Interviewer: What surface of the target does this binder cover?

Designer: The target is a BRCT domain-containing protein from Gammaproteobacteria. Our 66-residue helical minibinder lies across a helix bearing aromatic and basic side chains, and a neighbouring hydrophobic patch rimmed by loops. Every structure and binding change here is a computer prediction, not a measurement.

Interviewer: The target sequence is: MASQKPTMILLSKTDLTEEEISQLSDAEAWQIIYSTRAKKVVDSRLQVCFTGFGTTEKNELTEMASANNFNVVKSVTKKLDFLVGGVNAGPKKLEKAEMQGVQVLTADQFKSLAETGEIPEVQVG

The starting binder is: SERERRMIRIFKFQVYKTLMVDMPFEEKLRRLRRLLRQAEQAPEAVRRPMLEDVYFGFYVLEAAAQ

Each round alters the parent, the best design so far. What does K17Q do?

Designer: Predicted binding is weaker. Lys17, in binder helix 1, hydrogen-bonds to the target's Asn68 and Ala114 backbone and rests against residues 115 to 117. Shorter, neutral glutamine may not sustain that network, though its placement is too uncertain to tell.

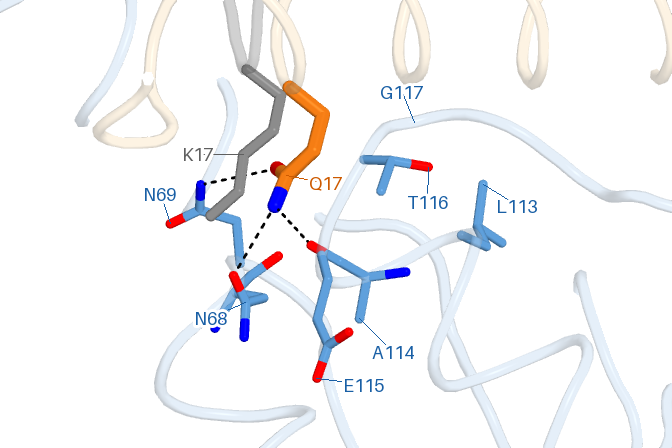
K17Q, with the old side chain gray, the new one orange, and target residues including Asn68 and Ala114 blue. Dashes in these pictures mark polar contacts in a single prediction; the text goes by what most predictions agree on, which may be fewer bonds.

Interviewer: And L19K, on the same helix?

Designer: Predicted affinity is essentially unchanged, so the parent stays. The binder's Leu19 and Val60 contacts with target Tyr34 disappear, while its Glu52 gains a salt bridge to target Arg37, perhaps compensating.

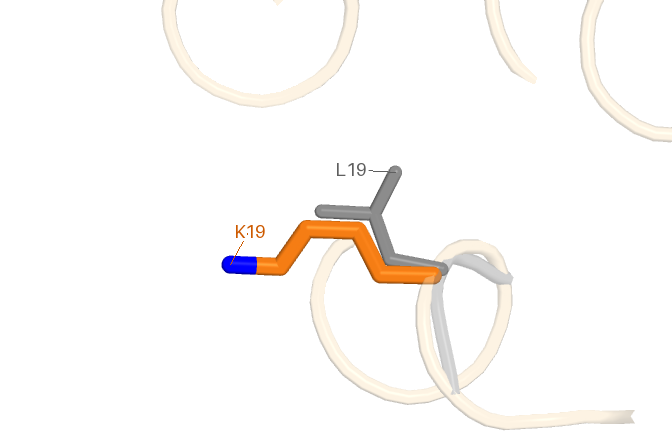
L19K, with the old binder laid onto the new pose and no target residue close enough to draw.

Interviewer: What about K12E+F13Y?

Designer: Predicted affinity rises, and this becomes the parent. In helix 1, Lys12 sits near the like-charged target Arg37, whereas Glu12 forms a salt bridge with target Lys40. Tyr13 keeps the ring's packing against the target's Leu46, Phe70 and Leu113, adds Val41, and hydrogen-bonds to the Asn68 backbone. Both changes look helpful, but this round cannot separate them.

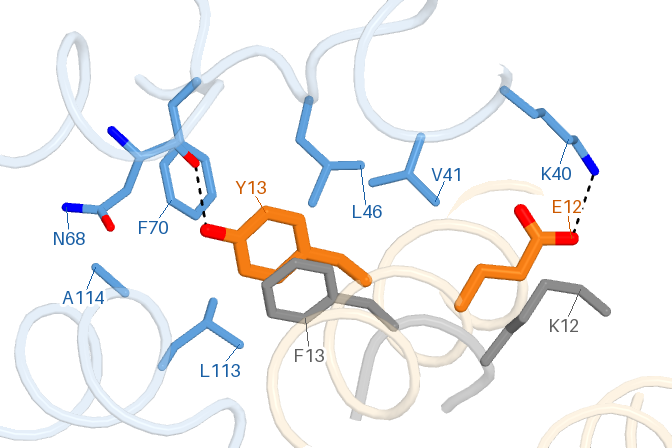
K12E+F13Y with target Lys40, Val41, Leu46, Asn68 and Phe70.

Interviewer: How does Y13H fare?

Designer: Predicted binding is much weaker, and no reliable pose emerges. Histidine is smaller and more polar, so it probably cannot both fill the hydrophobic patch and reach the target's Asn68 backbone.

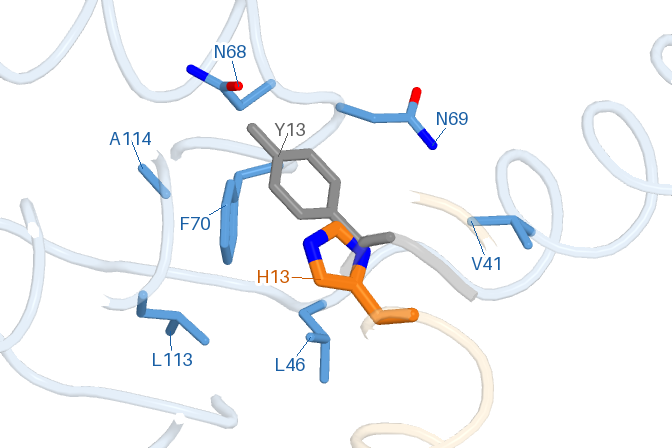
Y13H among target Leu46, Asn68, Phe70 and Leu113.

Interviewer: What happens with K17H+M20F?

Designer: Predicted affinity falls sharply. The binder gives up Lys17, with its hydrogen bonds, while Met20, which only grazes target Tyr34 from helix 1, becomes a rigid ring. Neither new residue can be placed with confidence. K17Q makes me suspect the lysine's loss, but phenylalanine may contribute.

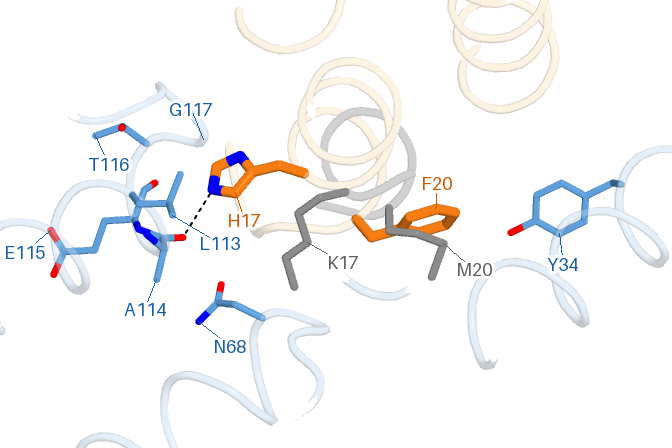
K17H+M20F with target Tyr34, Asn68 and Ala114.

Interviewer: And D53W, in helix 3?

Designer: Predicted binding holds about level, and the substitution is not kept. Asp53 has a salt bridge with target Arg37; tryptophan instead lies against Arg37 and Val41. The added packing may offset losing that bridge and a few contacts elsewhere.

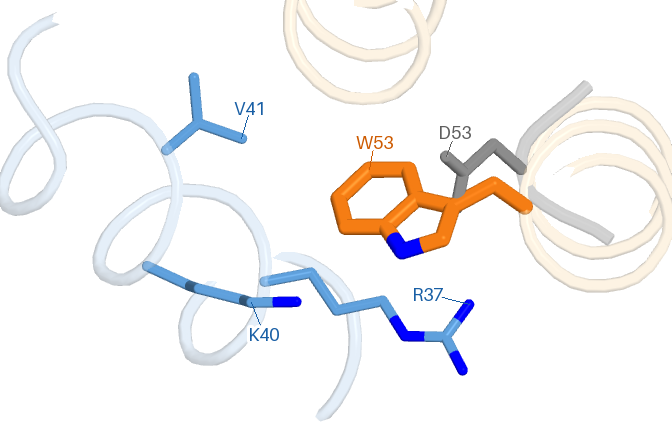
D53W beside target Arg37, Lys40 and Val41.

Interviewer: What comes of R3Y+R6E?

Designer: A large fall in predicted affinity. Early in binder helix 1, Arg6 hydrogen-bonds to the target backbone at Lys78, Leu80 and Gln100. Glutamate cannot donate those bonds and brings negative charge beside target Asp81. That seems the likelier cause, although Tyr3 also loses Arg3's faint contact with target Gly101.

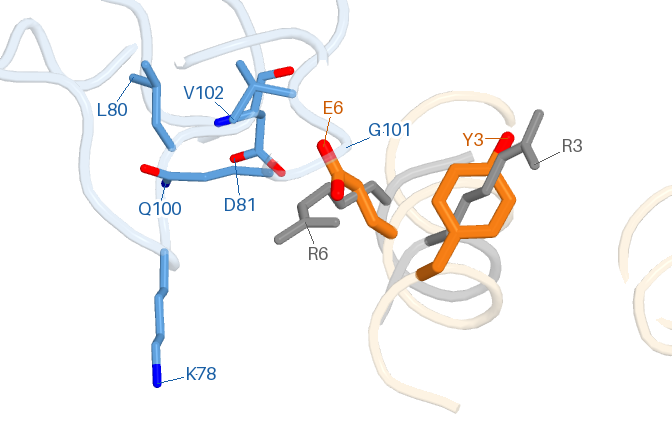
R3Y+R6E with target Lys78, Leu80, Asp81, Gln100 and Gly101.

Interviewer: What does Y13F do?

Designer: It makes predicted binding far weaker. Phenylalanine keeps the same hydrophobic neighbours but lacks the hydroxyl that bonds to the target's Asn68 backbone, and binder Glu12 loses its salt bridge too. This single reversal suggests the hydroxyl matters greatly, at least alongside Glu12.

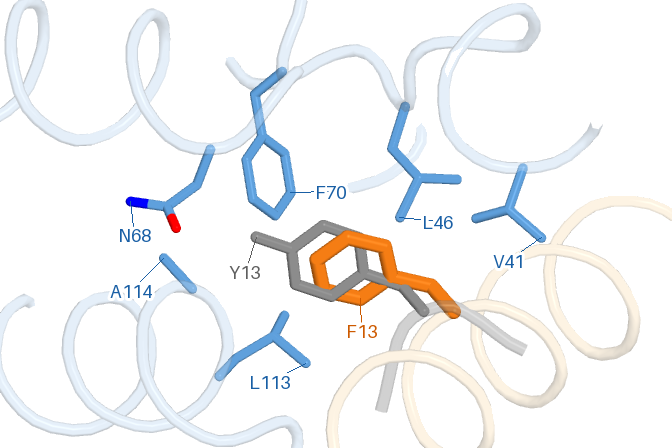
Y13F among target Val41, Leu46, Asn68 and Phe70.

Interviewer: How about R9Y+K17R?

Designer: Predicted affinity drops steeply. In the parent, Arg9 of helix 1 pairs with target Asp81 and bonds to the Ser44 backbone. Tyrosine removes that charge, while arginine at binder position 17 keeps the charge but changes the shape. Without a trustworthy pose, either could be responsible.

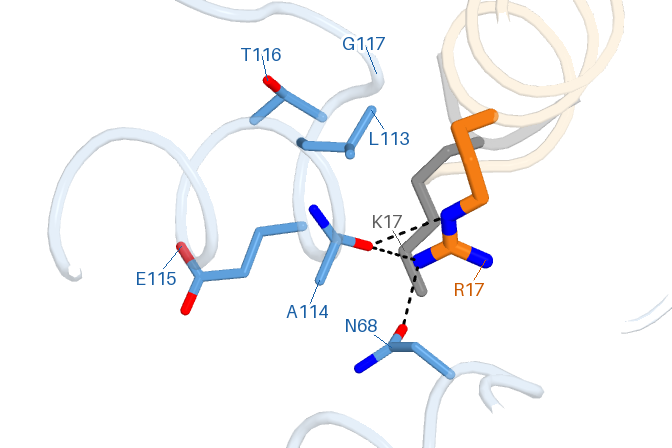
K17R with target Asn68 and Leu113 through Gly117.

Interviewer: And E12D+D53Y?

Designer: Predicted binding weakens. Binder Asp12, one carbon shorter than glutamate, no longer holds target Lys40, and binder Tyr53 touches target Arg37 without pairing with its charge. Losing salt bridges to this basic helix plausibly explains the result.

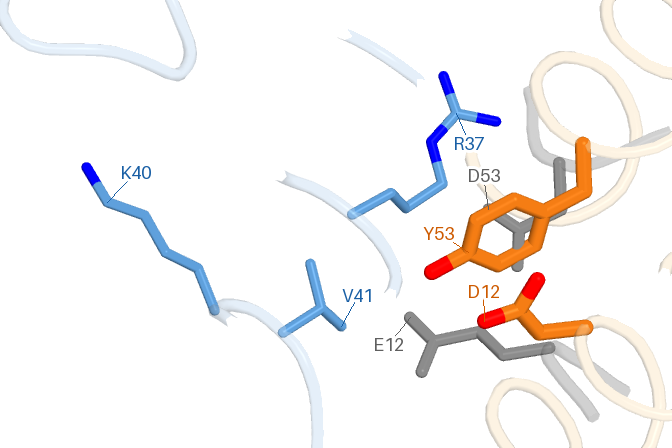
E12D+D53Y with target Arg37, Lys40 and Val41.

Interviewer: What about E4N?

Designer: Predicted binding is stronger, and Asn4 is carried forward. Neither residue at this helix 1 position makes a lasting contact with the target, so the contacts do not explain the gain.

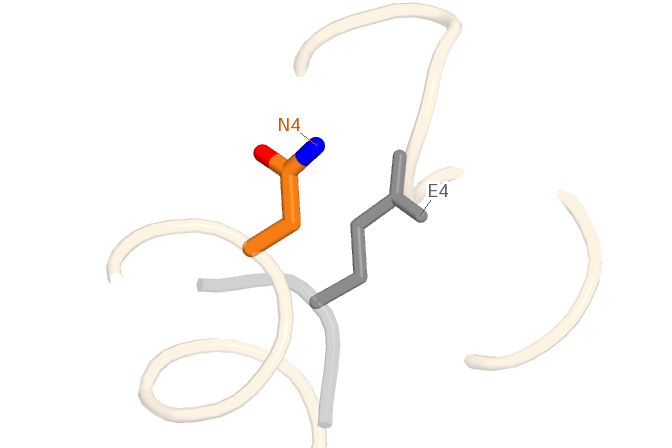
E4N, with no target residue near enough to draw.

Interviewer: How does F56M fare?

Designer: Predicted affinity rises, giving a new parent. In helix 3, Phe56 lies against the target's Ile33 and Arg37, whereas Met56 nestles among Trp30, Ile33 and Tyr34. A flexible hydrophobic chain may fit this aromatic surface better, despite some packing lost elsewhere.

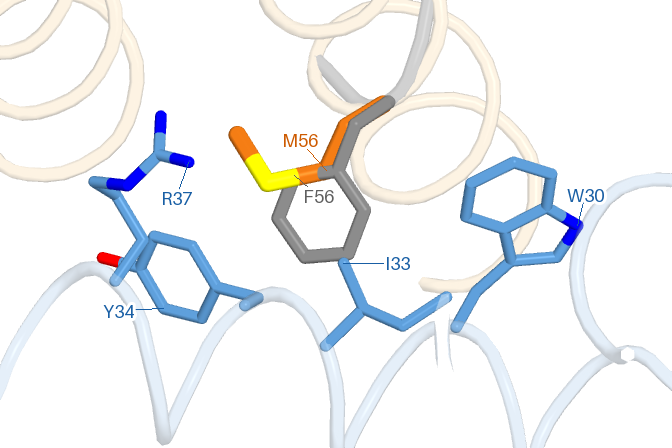
F56M, with the old binder laid onto the new pose, beside target Trp30, Ile33, Tyr34 and Arg37.

Interviewer: What happens with R6Q+R9T?

Designer: The pair weakens predicted binding. Binder Gln6 still bonds to the target backbone, now at Lys78, Lys79 and Leu80. Binder Thr9 keeps contact with target Leu46 but loses the Ser44 hydrogen bonds and Asp81 salt bridge. Shorter, neutral residues seem poor replacements for arginines around this aspartate.

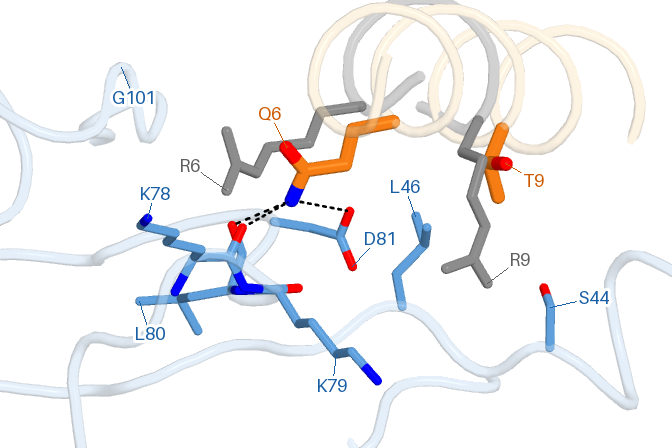
R6Q+R9T with target Ser44, Leu46 and Lys78 through Asp81.

Interviewer: And Y55Q?

Designer: There is no appreciable change in predicted affinity, so Tyr55 stays. Either side chain merely brushes target Lys5 from helix 3, suggesting that the ring contributes little.

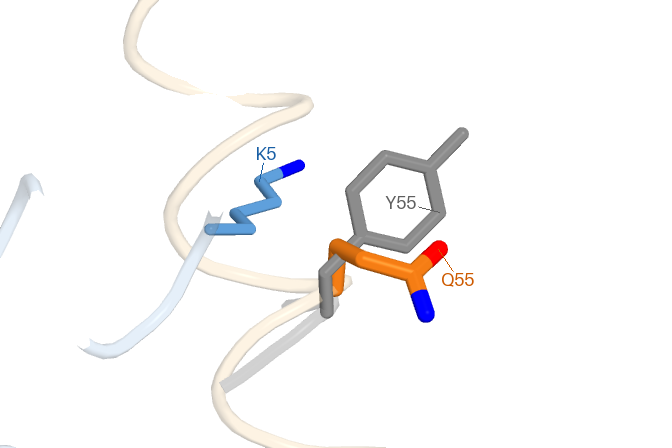
Y55Q near target Lys5.

Interviewer: What does E12Y+Y59F do?

Designer: Predicted affinity falls. In this parent, Glu12 forms salt bridges with target Arg37 and Lys40; tyrosine touches both, and Val41, but has no charge. In helix 3, Phe59 keeps the contact with target Trp30 and adds Lys5. I suspect the lost bridges, though neither substitution is isolated.

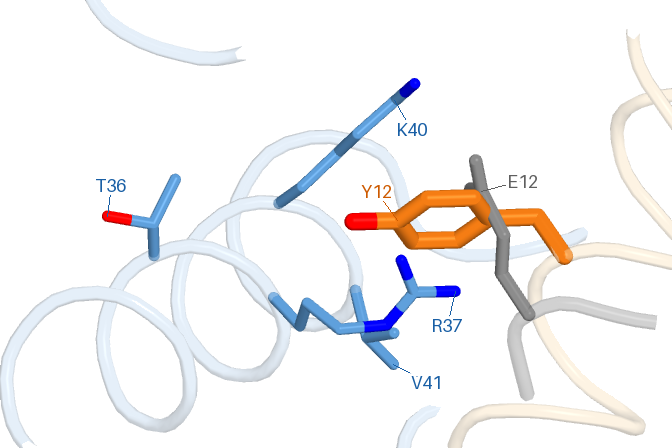
E12Y beside target Thr36, Arg37, Lys40 and Val41.

Interviewer: How about R9L+Y55L?

Designer: Predicted binding is much weaker. Binder Leu9 rests against target Ser44 but cannot replace arginine's hydrogen bonds or its bridge to target Asp81. Binder Leu55 loses only a marginal contact. Since that position tolerates glutamine, position 9 is the likelier cause.

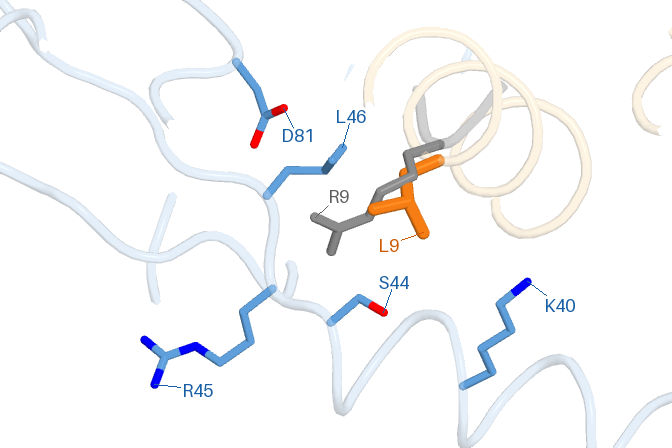
R9L with target Ser44, Arg45, Leu46 and Asp81.

Interviewer: And M20L?

Designer: Predicted affinity stays about the same, as both residues only skim target Tyr34, and the parent is retained. Binder Tyr16 gains contact with that tyrosine, while binder Arg9 loses its bridge to target Asp81. So the bridge alone may not account for the arginine's apparent value.

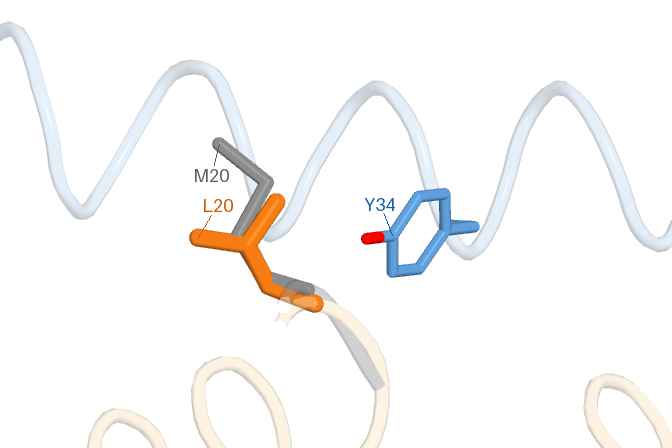
M20L near target Tyr34.

Interviewer: What comes of R9Q+M56Y?

Designer: Predicted affinity falls a long way. Binder Gln9 hardly reaches the target's Leu46 and Asp81 and lacks the Ser44 bonds. Binder Tyr56 leans on target Arg37 instead of Trp30, Ile33 and Tyr34. Separate parts of the interface are disturbed, and either may be costly.

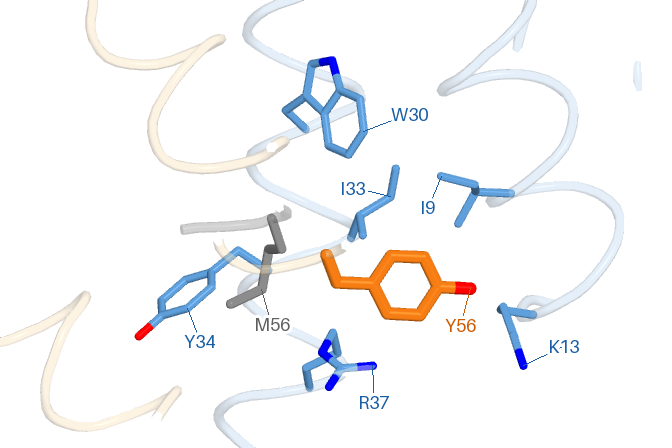
M56Y with target Trp30, Ile33, Tyr34 and Arg37.

Interviewer: What about R3D?

Designer: Predicted binding is weaker. Binder Arg3 lies against target Gly101, whereas aspartate only grazes it and Gln100. Binder Arg6 also loses packing against target Asp81 and Val102, so an acid one helical turn away may be unsettling it.

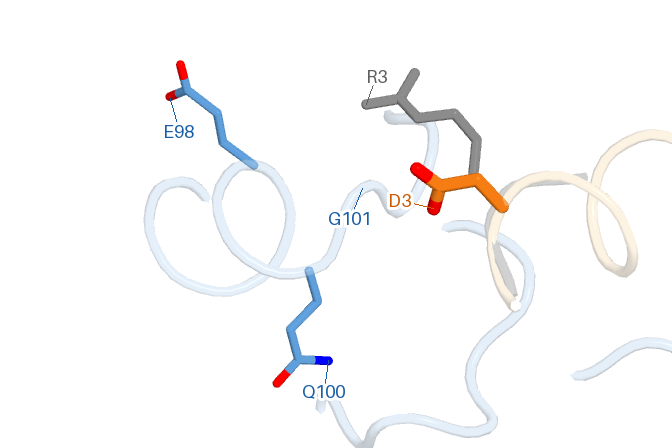
R3D near target Glu98, Gln100 and Gly101.

Interviewer: Which design comes out best overall?

Designer: The one carrying E4N+K12E+F13Y+F56M. Its predicted binding is far stronger than the starting binder's, and its interface is modelled with confidence.

Its sequence is: SERNRRMIRIFEYQVYKTLMVDMPFEEKLRRLRRLLRQAEQAPEAVRRPMLEDVYMGFYVLEAAAQ

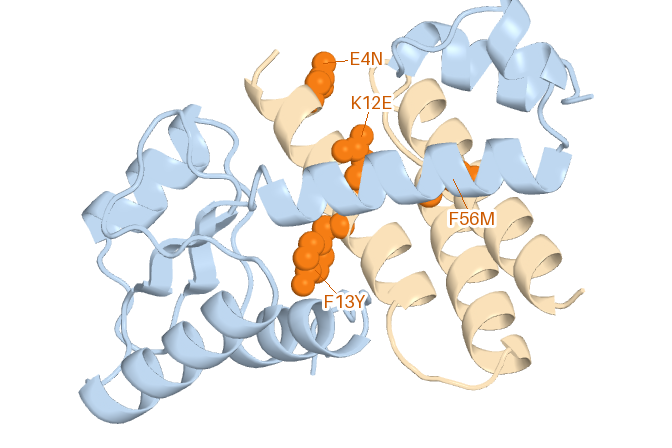
The whole final complex, with the target pale blue, the binder pale orange, and side chains that differ from the start as orange spheres.

Interviewer: So what does this target want from a binder?

Designer: The predictions favor a helix 1 that combines packing with hydrogen bonds to the target's backbone. Binder position 13 prefers tyrosine, its ring on the hydrophobic patch and its hydroxyl at target Asn68. Around it, they favor binder Lys17 toward target Asn68 and Ala114, Arg6 and Arg9 toward the loops around target Asp81 and Ser44, and Glu12 facing target Arg37 and Lys40. On helix 3, flexible Met56 suits the target's Trp30, Ile33 and Tyr34. Binder Asn4 is favored for no evident reason, while positions 19, 20, 53 and 55 each tolerate the single substitution tried.

They argue against phenylalanine or histidine at binder position 13, replacing Lys17, and an acid at position 3. On the less direct evidence of paired substitutions, they also disfavor removing the arginines at 6 and 9, or shortening or neutralizing the glutamate at 12.